# Fitting a nanobody to a Paracoccus HTH protein

An arginine near the end of a helix, with a second arginine two residues further on, marks the site explored here. The target is an HTH (helix-turn-helix) domain-containing protein from Paracoccus, and the binder is a nanobody. All structures and binding effects described here come from computation, and none has been measured.

Target sequence: MPYEPNGPGWKRGATSADAAAKIAPRAETLRQMALDALRAAGEPMTADEIAARLRMDRLSIRPRISELKSAGRVVDSGQRGKTQAGKNAVRWRIAGAGGANHG

Starting nanobody: QVQLQESGGGLVQAGGSLRLSCAVSGITSSYYIVYWYRQAPGKQRELVAIISGSGSSGYADSAKGRFTISRDNTKNTVYLQMDNLKPEDTAVYYCNARVGRSDYWGQGTQVTVSS

Predicted complex (target, then binder):
Amino acid sequence: MPYEPNGPGWKRGATSADAAAKIAPRAETLRQMALDALRAAGEPMTADEIAARLRMDRLSIRPRISELKSAGRVVDSGQRGKTQAGKNAVRWRIAGAGGANHG
Amino acid sequence: QVQLQESGGGLVQAGGSLRLSCAVSGITSSYYIVYWYRQAPGKQRELVAIISGSGSSGYADSAKGRFTISRDNTKNTVYLQMDNLKPEDTAVYYCNARVGRSDYWGQGTQVTVSS
Repeated sequence: MPYEPNGPGWKRGATSADAAAKIAPRAETLRQMALDALRAAGEPMTADEIAARLRMDRLSIRPRISELKSAGRVVDSGQRGKTQAGKNAVRWRIAGAGGANHG
Repeated sequence: QVQLQESGGGLVQAGGSLRLSCAVSGITSSYYIVYWYRQAPGKQRELVAIISGSGSSGYADSAKGRFTISRDNTKNTVYLQMDNLKPEDTAVYYCNARVGRSDYWGQGTQVTVSS
């Protein structure tokens, strides 16, 4: 039976590609980073895609996207992507000036 | 083409300070995210600090309170001020920028902290 190490050292150090779990900015900073990630990508992204781009834990980023949505800072782009688990998810875009009813 | 150049590394005694620079060229937007990584001999590369286009920053626990990341968008340069350096900070330090779907890396700058 194959075993994976289950000790703190294995999970803490060797398995984090970019040590993303060790960077834990305050929520306000994470919200701004998520907005900047959307600007840097130049395209809508799911919360999990934003987390991957930031190299941060999706569980830290998902609540920030919900907060940004509630504050009107991001909106549903009409595009869909996938969560890390493969479920359909909204791709978010930064809210524009008045909903972009023109081309 | 996007290019990154690190500078500012060197030999310093424990407790000392260094300021690393990452000059970014070939990008017209200021919205790219810059990461500082380091890699000590025999160890995996680890993320040290991140700064967004607007200047929001985050730090690994090993860097908190000692390192400060900042950027000057008029010079397209990101800085890592490292204070109270310790021998365990000895590593090659790399800057990385993600632009679109591509990663760009500098060649690295050596930081050596003697006891």

Residues are numbered sequentially along each chain, not by an antibody scheme. Mutations are always in the nanobody, and each design is made from and compared with the running best. At first that is the starting nanobody, which has no reliable modelled pose.

## CDR2 and CDR3 at the target's helices

Is predicted binding preserved in the Ser52→Thr + Gly100→Arg design?

Result: Preserved and greatly improved, making this the running best. A defined pose appears, with Thr52 in CDR2 resting against target Met33 and Asp36 and hydrogen bonding to the latter. In CDR3, the backbone of Arg100 bonds to target Arg53. Threonine keeps serine's hydroxyl and adds a methyl group, which may suit this mixed surface, but neither mutation can take sole credit.

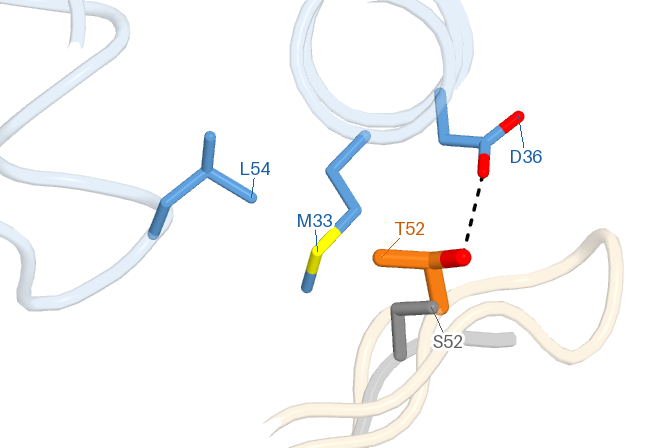
Ser52→Thr beside target Met33, Asp36 and Leu54, with the old side chain gray, the new one orange and the target's residues blue. Dashes in these pictures mark polar contacts in a single prediction; the text goes by what most predictions agree on, which may be fewer bonds.

Is Val99→Tyr tolerated without loss of predicted affinity?

Result: Yes, and predicted affinity even improves, so Tyr99 is kept. Valine has no lasting contact here, while the larger tyrosine grazes target Ala40 and Arg53. Such light contact hardly explains the gain.

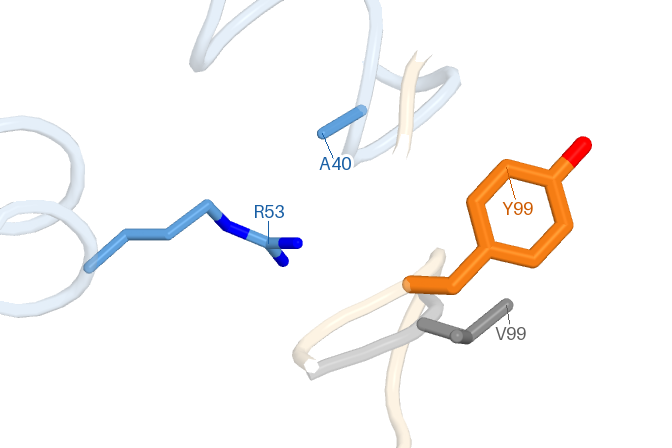
Val99→Tyr near target Ala40 and Arg53.

Is the computed effect of Thr52→Phe + Arg98→Asp on affinity positive, negative or null?

Result: Strongly negative, with no reliable pose left. Phenylalanine cannot reproduce Thr52's hydrogen bond to target Asp36 and may be too bulky. Arg98 in CDR3 lies against the like-charged target Arg53, so aspartate looks reasonable there, but its own effect is hidden.

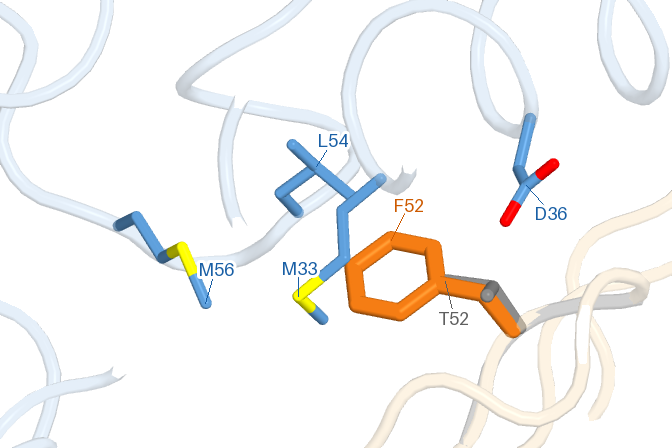
Thr52→Phe laid onto the running best's pose, beside target Met33, Asp36 and Leu54.

Is Arg101→Gly predicted to strengthen or weaken binding?

Result: Predicted to weaken it sharply. Arg101 in CDR3 forms a salt bridge with target Glu43, whereas glycine only brushes target Arg53. The pose shifts, and the binder's Ile33 moves from target Ala37, Ala40 and Arg53 onto Met33 and Asp36. The bridge probably helps hold the nanobody in register, though glycine may also loosen the loop.

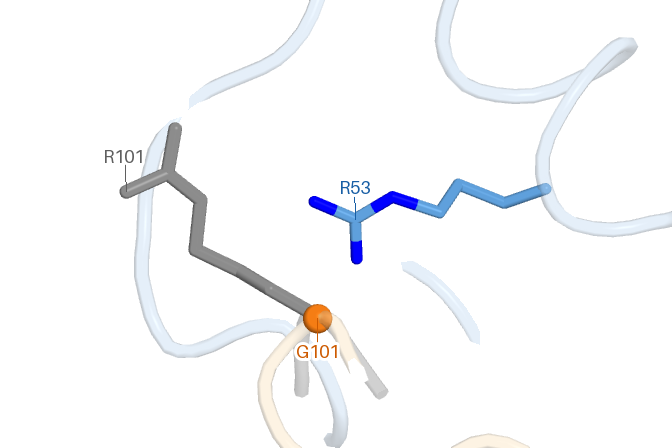
Arg101→Gly near target Arg53.

## CDR1 and the target's arginines

Does predicted binding rise after Tyr35→Trp + Thr52→Lys + Ser54→Arg + Arg100→Gln?

Result: No, it falls steeply, and no dependable pose remains. In the running best, Tyr35 in CDR1 bonds to the backbone of target Arg53 and leans on Arg55. Thr52 and Ser54 both bond to target Asp36, and Arg100's backbone bonds to target Ala40 and Arg53. Lysine and arginine complement aspartate in charge but may be too long here. No single mutation can be blamed.

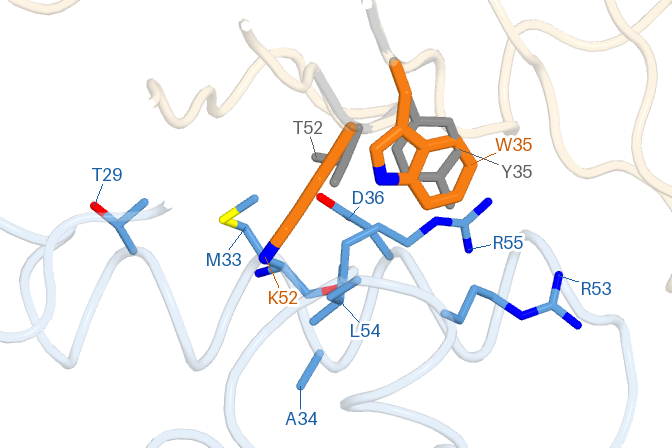
Thr52→Lys and Tyr35→Trp laid onto the running best's pose, near target Met33, Asp36, Arg53 and Arg55.

What verdict does the model give Tyr31→Ser?

Result: Neutral; predicted binding is flat, and the running best stands. Both residues lie against target Arg39, so this CDR1 position seems not to need a ring.

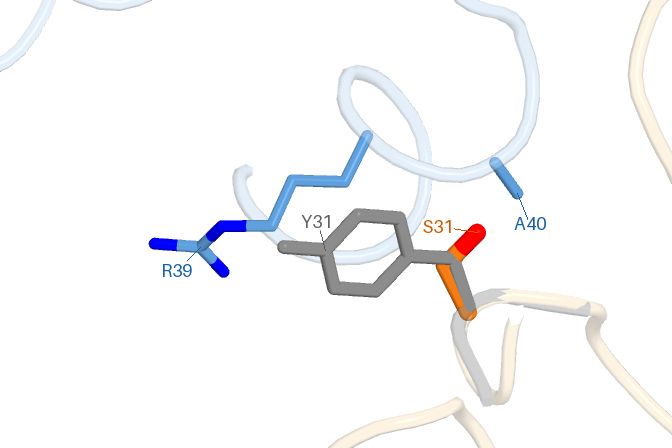
Tyr31→Ser beside target Arg39 and Ala40.

Is predicted binding preserved in the Ser30→Asp + Tyr31→Glu + Arg98→Ile + Asp103→Glu design?

Result: Preserved and improved, and all four mutations are carried forward. Ile98 keeps the contact with target Arg53 without a repelling positive charge, a plausible but unisolated source of the gain. Glu103 in CDR3 retains aspartate's salt bridge to target Arg55. Glu31 still rests on target Arg39, and position 30 still has no lasting contact. Arg100's side chain also gains hydrogen bonds to the backbone of target Arg39 and Ala40 and lies against Gly42.

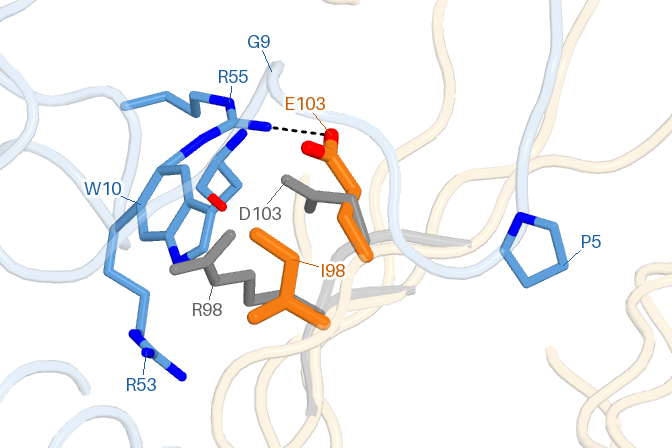
Arg98→Ile and Asp103→Glu near target Trp10, Arg53 and Arg55.

Is Tyr35→Asp + Ser57→Val tolerated without loss of predicted affinity?

Result: No, much of the predicted affinity is lost. The nanobody takes a different pose, with Asp35 bridging to target Arg26 in place of tyrosine's contacts with Arg53 and Arg55. Ser57 in CDR2 skims target Pro25, Thr29 and Met33, and valine skims only Met33. Losing tyrosine is the likelier cause, as it makes the firmer contacts.

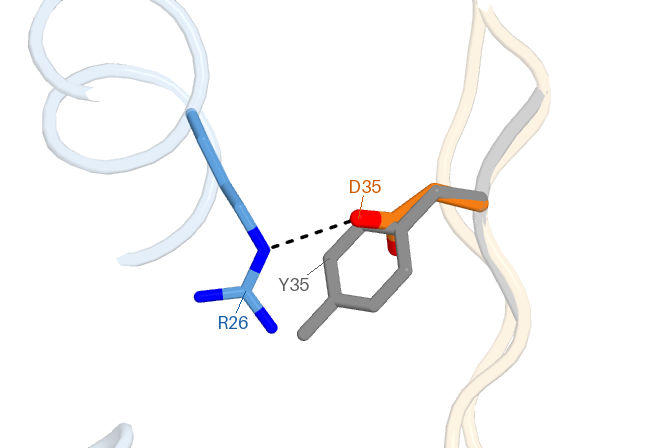
Tyr35→Asp beside target Arg26.

## CDR2 around target Met33

Is the computed effect of Gly58→Pro positive, negative or null?

Result: Negative. Proline presses on target Ile23, Pro25 and Met33, which glycine only grazes, but the pose shifts and the binder's Ile50 loses target Leu54. The rigid ring may gain local contact at the expense of the wider fit.

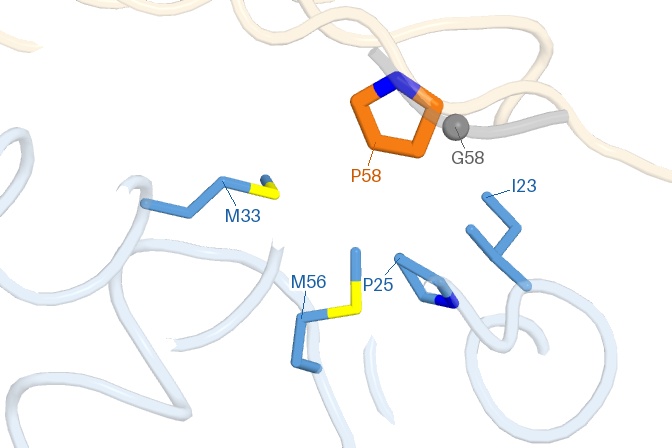
Gly58→Pro beside target Ile23, Pro25 and Met33.

Is Ser56→Ala predicted to strengthen or weaken binding?

Result: Neither; predicted binding stays about the same, and serine remains. Alanine keeps the contact with target Met33 and adds Gln32, suggesting that the hydroxyl contributes little.

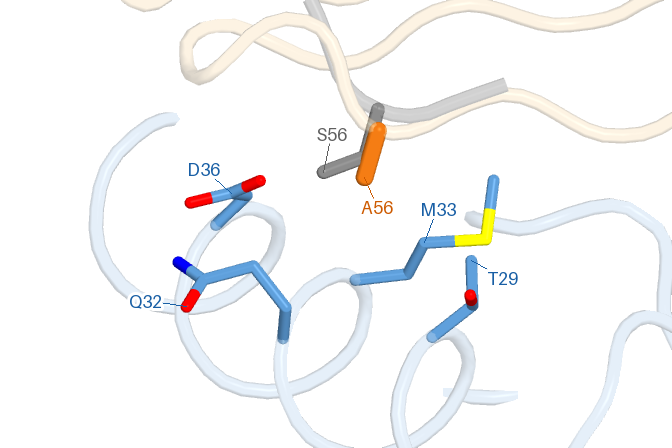
Ser56→Ala beside target Gln32 and Met33.

Does predicted binding rise after Ser56→Asp + Tyr59→Phe + Tyr99→Asp + Tyr104→Trp?

Result: No, it drops far, and the model finds no convincing pose. Aspartate at 56 would put a charge against nonpolar target Met33 and near Asp36, while aspartate at 99 removes a tyrosine that helped earlier. In the running best, Tyr99 only grazes target Ala40, Tyr59 grazes Lys22 and Ile23, and Tyr104 has no lasting contact. Either aspartate could be responsible, but neither is isolated.

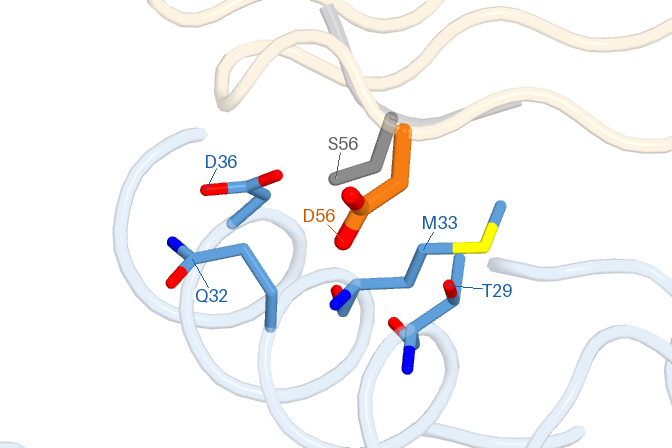
Ser56→Asp laid onto the running best's pose, near target Gln32, Met33 and Asp36.

## Across the three loops

What verdict does the model give Glu103→Pro?

Result: Very unfavourable; predicted binding goes far down. Proline has no lasting target contact, so the salt bridge to target Arg55 disappears, and Arg100 loses a bond to the backbone of target Ala40. The missing charge probably matters, though proline may also distort CDR3.

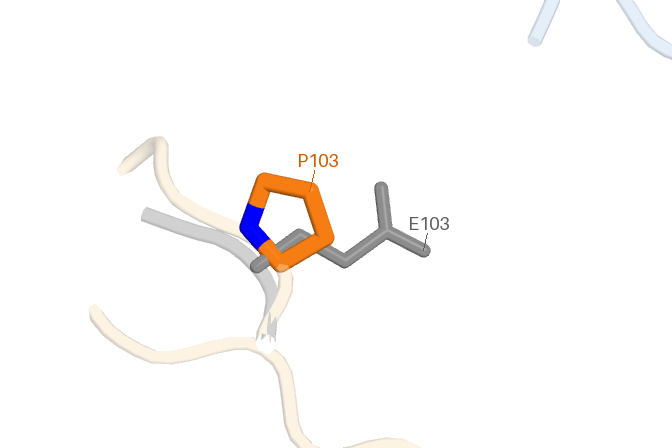
Glu103→Pro, with no target residue close enough to be drawn.

Is predicted binding preserved in the Glu31→Ala + Tyr35→Arg + Ser54→Gly + Ser102→Arg design?

Result: No, it is reduced. Arg35 gives up tyrosine's hydrogen bond and sets a positive charge against target Arg55, a likely liability. Ala31 still touches target Arg39, Gly54 bonds to target Asp36 through its backbone but loses Gln32, and position 102 stays out of steady contact. The pose shifts, Ile50 leaves target Met33, and Arg100 loses its side-chain bonds to target Arg39 and Ala40.

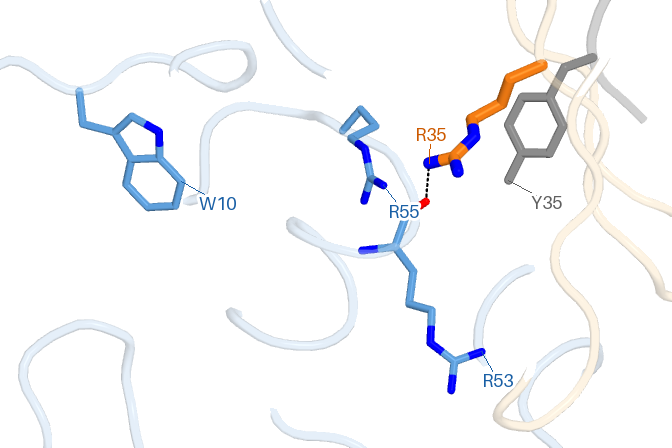
Tyr35→Arg near target Trp10, Arg53 and Arg55.

Is Glu31→Lys + Ser56→Ala + Ile98→Leu + Ser102→Gly tolerated without loss of predicted affinity?

Result: Yes, with predicted affinity about unchanged, so the running best stays. Lys31 rests on target Arg39 despite the charge reversal, Ala56 again adds target Gln32, and Leu98 covers target Arg53 as isoleucine does. Gly102, like serine, has no lasting contact, while Tyr99 settles onto target Ala40. Ile50 and Arg100 lose the same contacts as in the previous design, which suggests those are not decisive.

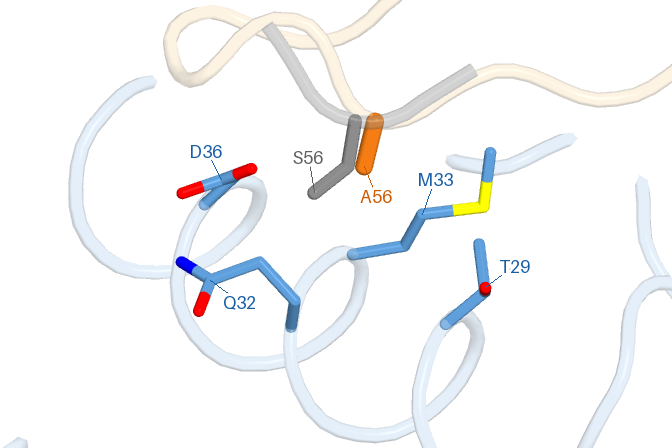
Ser56→Ala beside target Gln32, Met33 and Asp36.

Is the computed effect of Tyr35→Gln + Ile50→Phe + Ile98→Asp + Tyr104→Ile positive, negative or null?

Result: Strongly negative, with a shifted pose. Asp98 forms a salt bridge with target Arg53, and Gln35 hydrogen bonds to target Arg55. However, tyrosine's bond to the Arg53 backbone is gone, and Phe50 touches target Met33 but not Leu54. Position 104 remains out of steady contact. The new polar links apparently fail to make up for the altered fit.

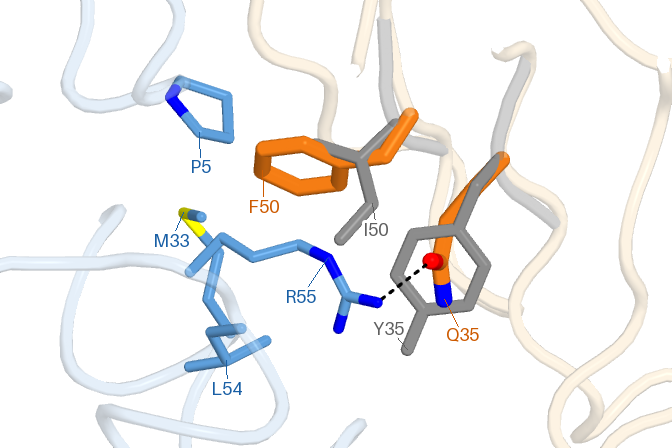
Ile50→Phe and Tyr35→Gln near target Met33, Leu54 and Arg55.

Is Ile33→Trp + Tyr35→Trp + Ile50→Tyr + Ser54→Pro predicted to strengthen or weaken binding?

Result: Predicted to weaken it greatly, leaving no reliable pose. In the running best, Ile33 fits against target Ala37 and Ala40, and Ile50 against target Met33 and Leu54. Larger rings may crowd these spots, while Trp35 and Pro54 lack the hydroxyls that bond to target Arg53 and Asp36.

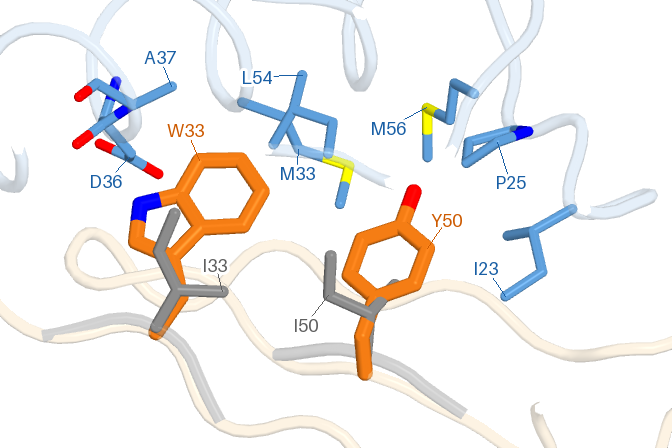
Ile33→Trp and Ile50→Tyr laid onto the running best's pose, near target Met33, Ala37 and Leu54.

Does predicted binding rise after Tyr35→Leu + Thr52→Lys + Ser57→Ile + Tyr59→Met?

Result: No, it falls a long way, again without a dependable pose. Leucine cannot make Tyr35's hydrogen bond, and lysine may not fit where Thr52 meets target Met33 and Asp36. Ser57 and Tyr59 only skim the target, so their replacement seems less likely to be the cause.

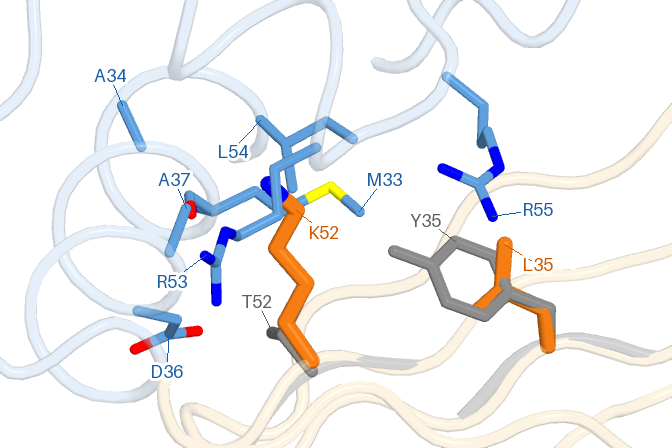
Thr52→Lys and Tyr35→Leu laid onto the running best's pose, near target Met33, Asp36, Arg53 and Arg55.

## The whole interface

The best design overall carries Ser30→Asp + Tyr31→Glu + Ser52→Thr + Arg98→Ile + Val99→Tyr + Gly100→Arg + Asp103→Glu. It is predicted to bind far better than the start, with a confidently modelled interface.

Final nanobody: QVQLQESGGGLVQAGGSLRLSCAVSGITSDEYIVYWYRQAPGKQRELVAIITGSGSSGYADSAKGRFTISRDNTKNTVYLQMDNLKPEDTAVYYCNAIYRRSEYWGQGTQVTVSS

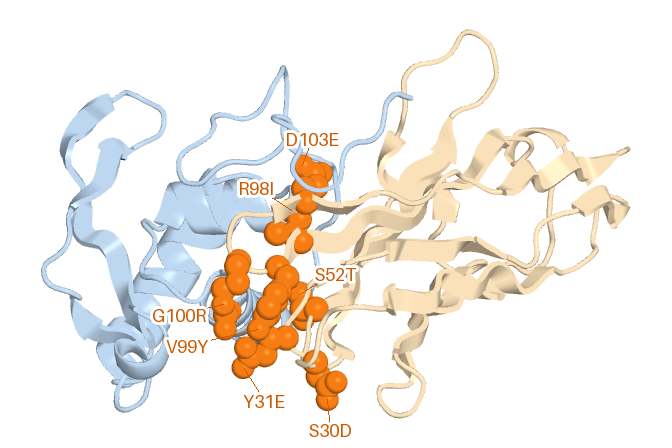
The final complex, with the target pale blue, the nanobody pale orange and side chains that differ from the start as orange spheres.

What does this target want from a binder?

The predictions favor two salt bridges from CDR3: arginine at 101 to target Glu43, and an acidic residue at 103 to target Arg55. They also favor isoleucine or leucine at 98 against target Arg53, tyrosine at 99, and arginine at 100 along the backbone around target Ala40.

Along the target's helices, the preferred side chains are compact. Thr52 and Ser54 offer hydroxyls to target Asp36, Ile50 covers target Met33 and Leu54, and Ile33 meets target Ala37 and Ala40. Tyr35 bonds to the backbone of target Arg53 and rests on Arg55, which framework Tyr37 and Leu47 also contact. Every design replacing Tyr35 fares worse, though none changes it alone.

Position 31 accepts varied side chains, and 56 takes serine or alanine. The predictions argue against glycine at 101 and proline at 58 or 103 and, less directly, against bulky residues at 33, 50 and 52. They give little reason to pursue a new contact that displaces the established pose.